Variants of an antibody Fv against nitrogen regulatory protein P-II

The starting design was an antibody Fv that could not be placed reliably on its target, nitrogen regulatory protein P-II from Novosphingobium. All structures and outcomes here are predictions from a structural model, plausible but untested by experiment.

Target: MIQTFTRKRIDILVDAPLTDWLVEKARQAGIPHHSLLPVHSGEGRSGTWRDDDGFGSVAKRMFVAVSNEEKVGHLLELLAPRIETHGLVITVYDVEVIRGERF

Starting design: VH: EVQLVESGGGLVKPGGSLRLSCAASGFDFSYSGMHWVRQTPEKRLEWVATIQSSSEFKYFPDSVKGRFTISRDNAKNSLYLQMNSLRAEDTAVYYCARVLYSLSRGIYPGTDVWGQGTTVTVSS VL: DIVMTQTPLSLSVTPGQPASISCKSSQRLRSFFTNNALNWYLQKPGQSPQLLIYYASRRFSGVPDRFSGSGSGTDFTLKISRVEAEDVGVYYCMQDVNGRLTFGGGTKVEIK

The predicted pose of the binder on its target:
Amino acid sequence: MIQTFTRKRIDILVDAPLTDWLVEKARQAGIPHHSLLPVHSGEGRSGTWRDDDGFGSVAKRMFVAVSNEEKVGHLLELLAPRIETHGLVITVYDVEVIRGERF
Amino acid sequence: EVQLVESGGGLVKPGGSLRLSCAASGFDFSYSGMHWVRQTPEKRLEWVATIQSSSEFKYFPDSVKGRFTISRDNAKNSLYLQMNSLRAEDTAVYYCARVLYSLSRGIYPGTDVWGQGTTVTVSS
Amino acid sequence: DIVMTQTPLSLSVTPGQPASISCKSSQRLRSFFTNNALNWYLQKPGQSPQLLIYYASRRFSGVPDRFSGSGSGTDFTLKISRVEAEDVGVYYCMQDVNGRLTFGGGTKVEIK
């Protein structure tokens, strides 16, 4: 029988030039570990983008982290003033993790 | 237990200055944003200032912008409100309050803990 | 700024009877976090305000289940199913849509 633990996963769609800023906010919130996923293309309220578009569209990245409620809440508090101006798309949801004592 | 204790209130003449303090205990102050909220003699509640946990962002309503400043010292678990150019309409009980982000209750920037208040009277 | 209008200004309630307080906002209380960014607070005599309800309808920890909140958009209601002596005080609604808090004018609840 595999034991699982409930944790929070936060996914943040962010412009590629802003990823260093976002990673630093995550470190400030106590979330030092993350994945950055490339985003091939997408469409949002402000238009479309493609990672391989040679016409100057801004590439997006997906920041992904698994952490606890306190640290994810802290990250959201730090990001809140910039959500609209930086066009962040943020989702937070419960996940079951294996070996959750490490998170 | 979570506690917030305000101090520094008093009687001051119009145009004067006061510095309010708020001492926090029973929680990790460095993880929380903070508000100052005042209650007028007519019992209206008015937001006065907000500071982010990192002090990077500070917010004020137009009624006090340019006259009040907010700061914090996370090492001392302390929040401050510097009030300059005080006016009669600034007369109120001033509360500090903790910004709550809690995922067990949903993600909500609200206020769950208030201090007991400190009274500021601006009168000739 | 978002204007919050509370009615009535006061209530005088027989113990054990219900009470209802209305809060209307000048615009929808939609934030990044919720479509219902409305809190209810009780200030008992001689005390500071205390949180009762957040997200329009969710009871804060330790709040008795006789308190309930409802509504969405611009129209919100706090109900007390059976008013008790300890429920006396001033009730405030508050919004925090964009980090600029505004409060309703308050509703004083008394026992008659």

Binder residues are marked VH or VL, and numbering runs sequentially along each chain, without an antibody scheme. Each design was made from, and compared with, the best one so far, called the parent.

1. With VH p.Ser30Gln, in CDR-H1, predicted affinity fell. Neither the serine nor the longer glutamine gave a dependable pose, so there were no contacts to explain the difference. The starting design remained the parent.

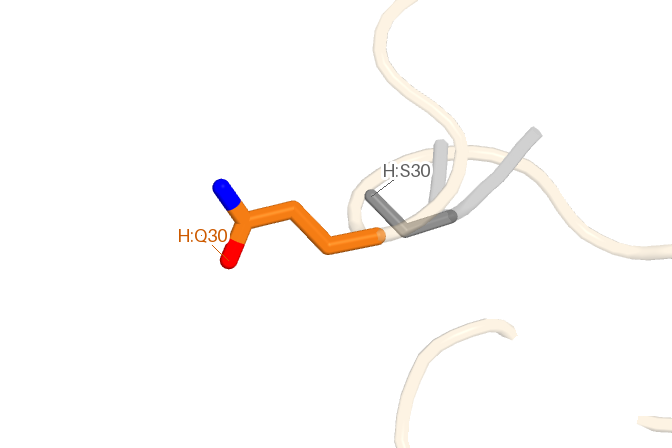
VH p.Ser30Gln, with the old side chain gray and the new one orange; target residues are blue in close-ups, but none is near enough to be drawn here. Dashes in these pictures mark polar contacts in a single prediction; the description keeps to bonds found in a majority of the models.

2. VH p.Asp28Thr, also in CDR-H1, raised predicted affinity sharply and became the parent. The Fv now took up a well-defined position, with VH Thr28 hydrogen bonded to Glu70 on a target helix. An aspartate there would face another carboxylate, so the mutation probably relieved charge repulsion while supplying a hydroxyl donor.

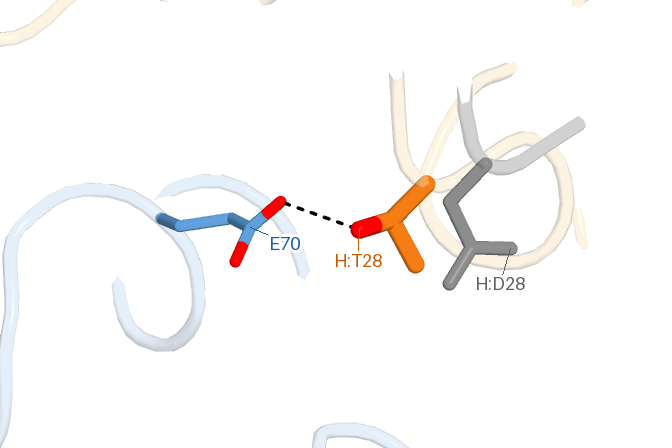
VH p.Asp28Thr beside target Glu70.

3. The design carrying VH p.Tyr31Asn, in CDR-H1, was expected to be a weaker binder. The tyrosine had rested against target Glu70 and His74. Asparagine hydrogen bonded to both but packed only against His74. The ring's broad surface was apparently worth more than the new polar bonds, which must compete with water, and tyrosine stayed.

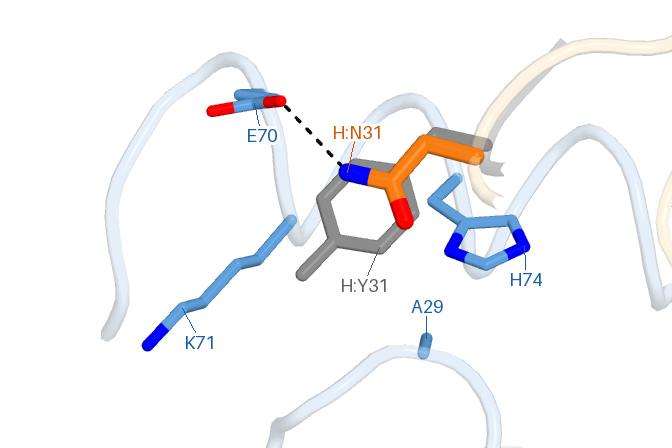
VH p.Tyr31Asn with target Ala29, Glu70, Lys71 and His74.

4. Predicted affinity rose with VL p.Phe32Val, in CDR-L1. Valine lay against target Ile83 as phenylalanine had, and the neighbouring VL Phe33 gained a contact with target Ala80. The smaller side chain may have preserved the hydrophobic contact while leaving the adjacent ring room to settle. The mutation was carried forward.

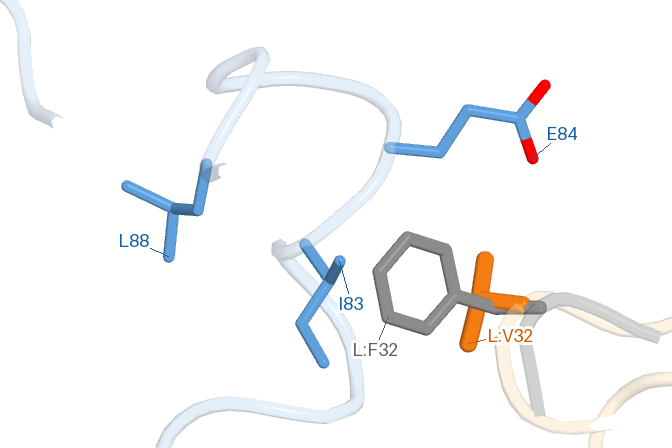
VL p.Phe32Val with target Ile83, Glu84 and Leu88.

5. In CDR-H2, VH p.Ser54Val brought a steep fall in predicted affinity. Serine had only grazed target Leu78. Valine packed against it, but the salt bridge from VH Glu56 to target Arg82 disappeared. Fitting a branched side chain here may have shifted the loop, at a cost the added packing could not repay.

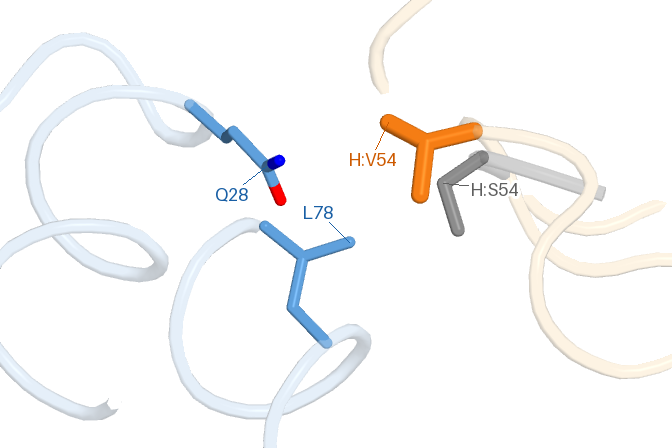
VH p.Ser54Val near target Gln28 and Leu78.

6. VH p.Gln52Met, in the same loop, was expected to give a much weaker binder. Glutamine had hydrogen bonded to the backbone of target Glu77 and Leu78 while lying against Leu78; with methionine, the Fv had no reliable placement. Methionine has similar reach but no amide, which suggests that those bonds helped anchor the loop.

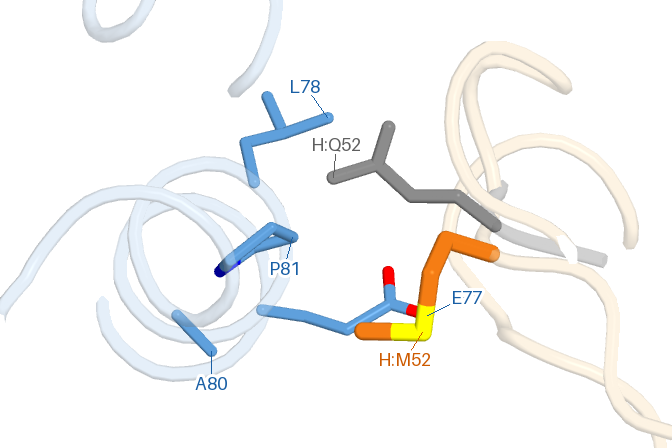
VH p.Gln52Met with target Glu77, Leu78, Ala80 and Pro81.

7. With VL p.Val32Lys, predicted affinity fell sharply. Lysine gave up valine's contact with target Ile83 to lie against target Glu84 and form a salt bridge with it. VL Phe33 lost its contact with target Ala80, and VH Leu103 its backbone hydrogen bond to target Lys8. The ion pair seems to have been poor compensation for these losses.

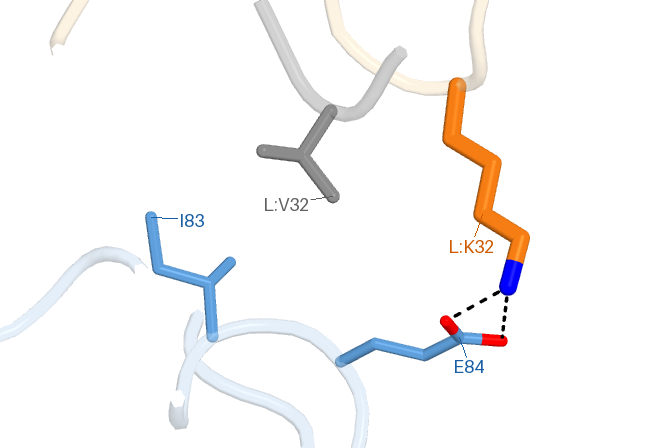
VL p.Val32Lys beside target Ile83 and Glu84.

8. VH p.Gln52Thr lowered predicted affinity. Threonine merely brushed target Glu77, with neither glutamine's bonds to the target backbone nor its packing against Leu78. Although polar, it was probably too short to span the gap.

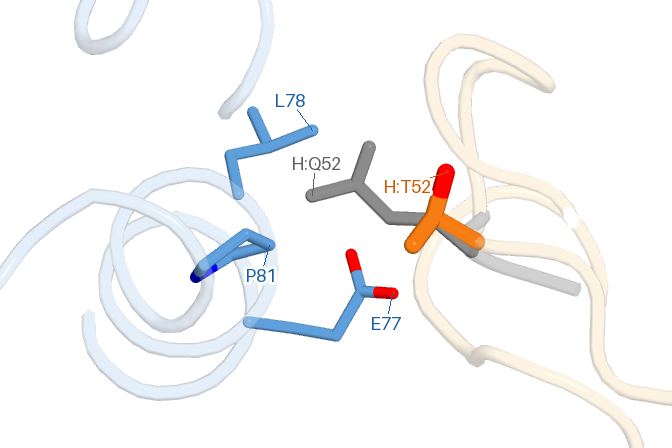
VH p.Gln52Thr with target Glu77, Leu78 and Pro81.

9. In CDR-H3, VH p.Ser104Lys left predicted affinity essentially unchanged. Both residues hydrogen bonded to target Glu69 through their own backbone, and lysine added no salt bridge despite the nearby acid. A contact made by the main chain would explain the indifference to the side chain. The parent kept its serine.

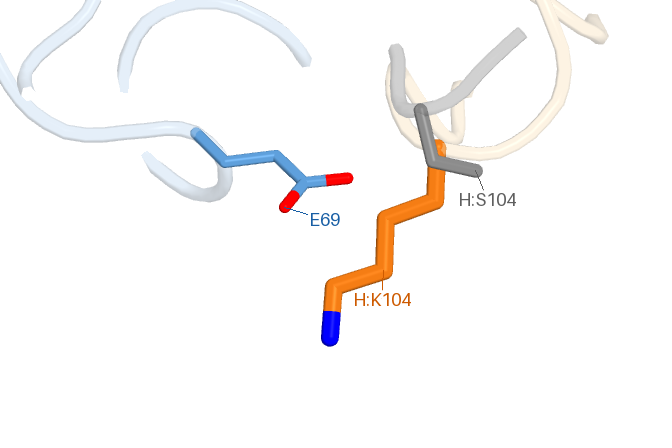
VH p.Ser104Lys beside target Glu69.

10. The design with VH p.Ser102Ala, also in CDR-H3, was expected to bind about as well as the parent. Either residue made only glancing contact with target Glu69, so the hydroxyl appeared to contribute little. The mutation was not carried forward.

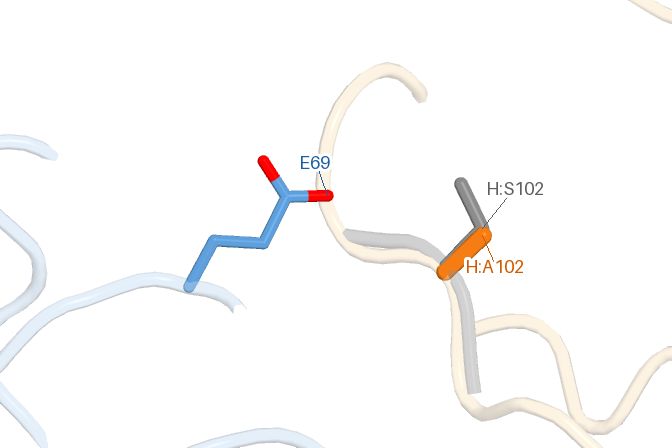
VH p.Ser102Ala near target Glu69.

11. VH p.Tyr31Asn was made again, now on the parent containing VL Val32, and predicted affinity fell. Asparagine once more hydrogen bonded to target Glu70 and His74 while giving up the packing against Glu70. The preference for the ring thus held in both backgrounds.

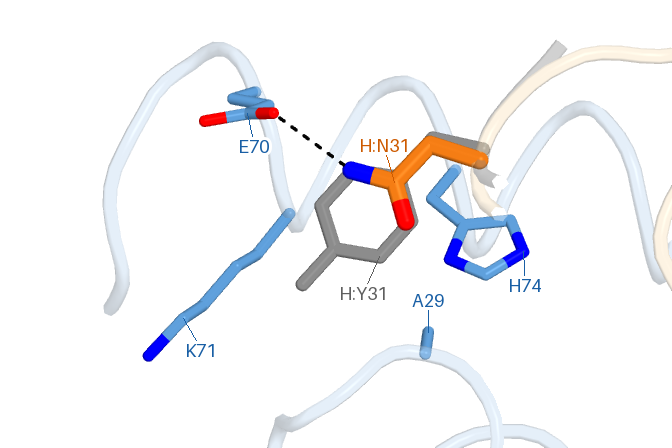
VH p.Tyr31Asn among target Ala29, Glu70, Lys71 and His74.

12. VH p.Gly33Ser, in CDR-H1, was expected to give a stronger binder and became the parent. Glycine had reached target Glu77 only through a backbone hydrogen bond, whereas serine offered a side chain that both hydrogen bonded to that glutamate and packed against it. This closer fit apparently outweighed the loss of the backbone hydrogen bond from VH Leu103 to target Lys8.

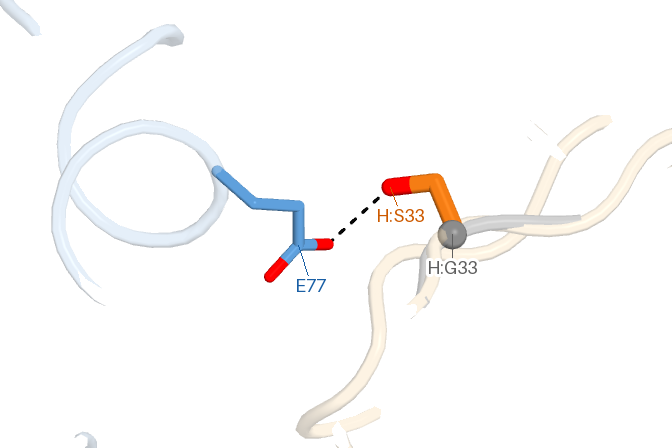
VH p.Gly33Ser beside target Glu77.

13. Predicted affinity fell with VL p.Val32Arg. Like lysine, arginine left target Ile83 to pack and form a salt bridge with target Glu84, and VL Phe33 again came away from target Ala80. Of the four residues seen at VL position 32, only valine supported that neighbouring contact, which may be why it was preferred.

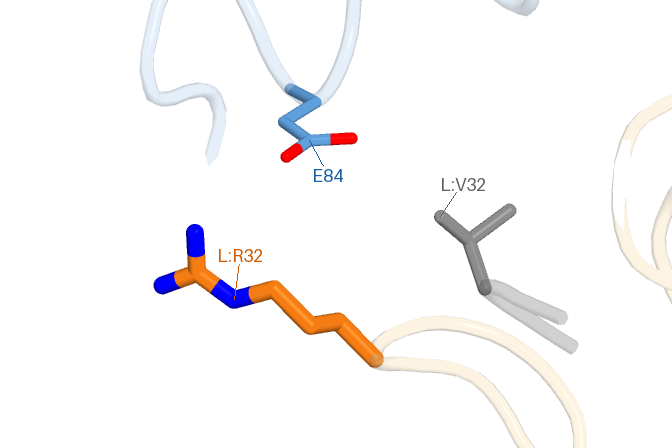
VL p.Val32Arg beside target Glu84, with the old binder laid onto the new pose.

14. With VH p.Gln52Tyr, the Fv was expected to be a far weaker binder. The ring lay against target Glu77 and Pro81, but the hydrogen bonds to the target backbone were gone, as was the contact with Leu78. Together with methionine and threonine, this suggested that the site needed both glutamine's length and its amide.

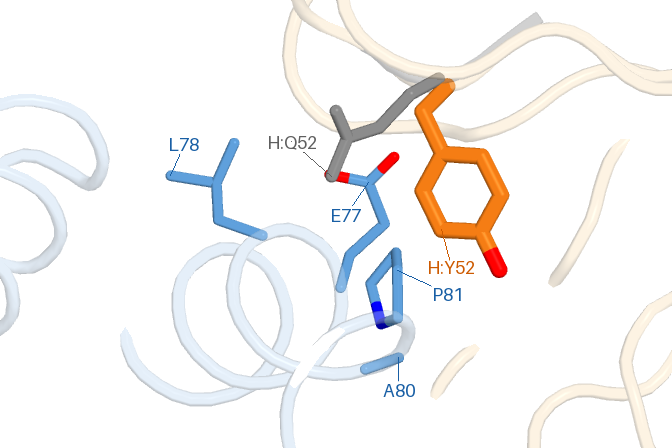
VH p.Gln52Tyr with target Glu77, Leu78, Ala80 and Pro81.

15. VH p.Ser33Ala reduced predicted affinity. Alanine still sat against target Glu77 but made no hydrogen bond to it. Because the two side chains differ only by the hydroxyl, the comparison pointed to that bond as serine's advantage, and serine was retained.

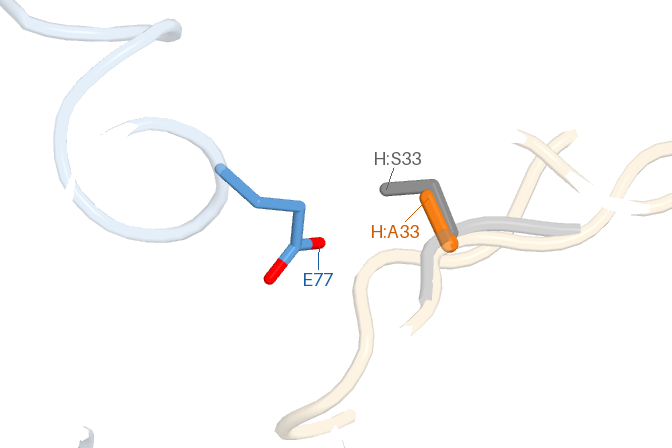
VH p.Ser33Ala beside target Glu77.

16. For VH p.Phe57Arg, in CDR-H2, predicted affinity fell a long way. Phenylalanine had covered Pro81 and Arg82 in a target loop, and the arginine variant could not be positioned with confidence. Losing a ring against proline while bringing a positive charge near target Arg82 is a plausible cause, though no reliable pose was available to support it.

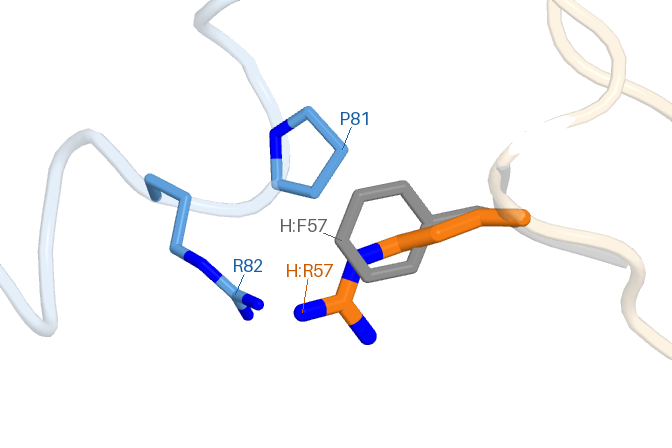
VH p.Phe57Arg with target Pro81 and Arg82, the variant laid onto the parent's pose.

17. VH p.Ser54Trp was expected to make a much weaker binder. Where serine had lightly touched target Leu78, tryptophan left the complex without a trustworthy pose. Since valine had also been costly, the likeliest reading is that this position had little room for anything larger than serine.

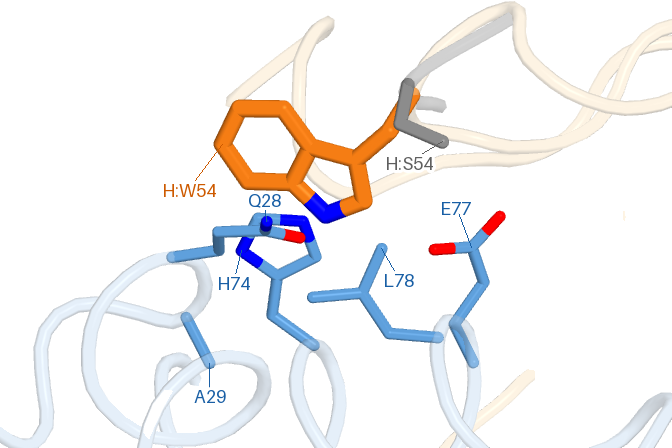
VH p.Ser54Trp with target Gln28, Ala29, His74, Glu77 and Leu78, the variant laid onto the parent's pose.

The best of the series was design 12, which carried VH p.Asp28Thr/p.Gly33Ser and VL p.Phe32Val. It had a confidently modelled interface and was expected to be a far stronger binder than the starting design.

Final design: VH: EVQLVESGGGLVKPGGSLRLSCAASGFTFSYSSMHWVRQTPEKRLEWVATIQSSSEFKYFPDSVKGRFTISRDNAKNSLYLQMNSLRAEDTAVYYCARVLYSLSRGIYPGTDVWGQGTTVTVSS VL: DIVMTQTPLSLSVTPGQPASISCKSSQRLRSVFTNNALNWYLQKPGQSPQLLIYYASRRFSGVPDRFSGSGSGTDFTLKISRVEAEDVGVYYCMQDVNGRLTFGGGTKVEIK

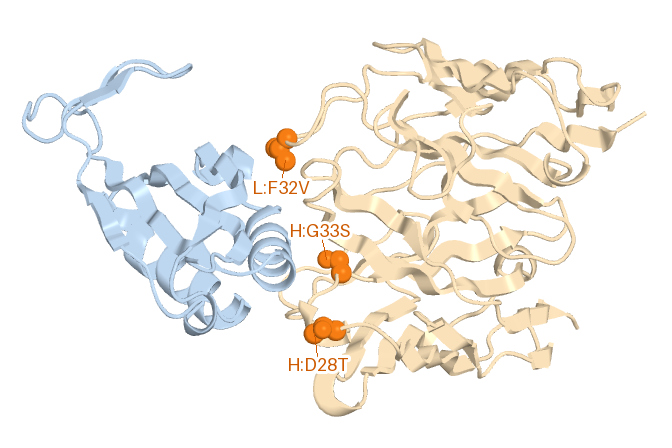
The whole final complex, with the target pale blue, the binder pale orange and the side chains that differ from the start as orange spheres.

Along the target helix bearing Glu70, His74 and Glu77, the predictions favor small, neutral hydrogen bond donors: VH Thr28 for Glu70, VH Ser33 for Glu77 and VH Ser53, which was never varied, for His74 and Glu77. They also favor a glutamine at VH 52 to reach the target backbone, and aromatic rings at VH 31, against target Glu70 and His74, and at VH 57, against target Pro81 and Arg82. At target Ala80 and Ile83, they favor a compact hydrophobic residue at VL 32 beside VL Phe33.

The remaining contacts in the final model were not tested by mutation. CDR-H3 supplied broad packing, with VH Tyr101 on target Gly73, Leu76 and Glu77, VH Leu103 on target Lys8, Glu69 and Val72, and VH Ile107 on target Leu76 and Val92. VH Glu56 formed a salt bridge, here with target Lys25.

VH 102 and VH 104 each tolerated the one substitution tried. The predictions argue against an acid at VH 28, extra bulk at VH 54, a positive charge at VH 57 or VL 32, and giving up the ring at VH 31, the hydroxyl at VH 33 or the amide at VH 52.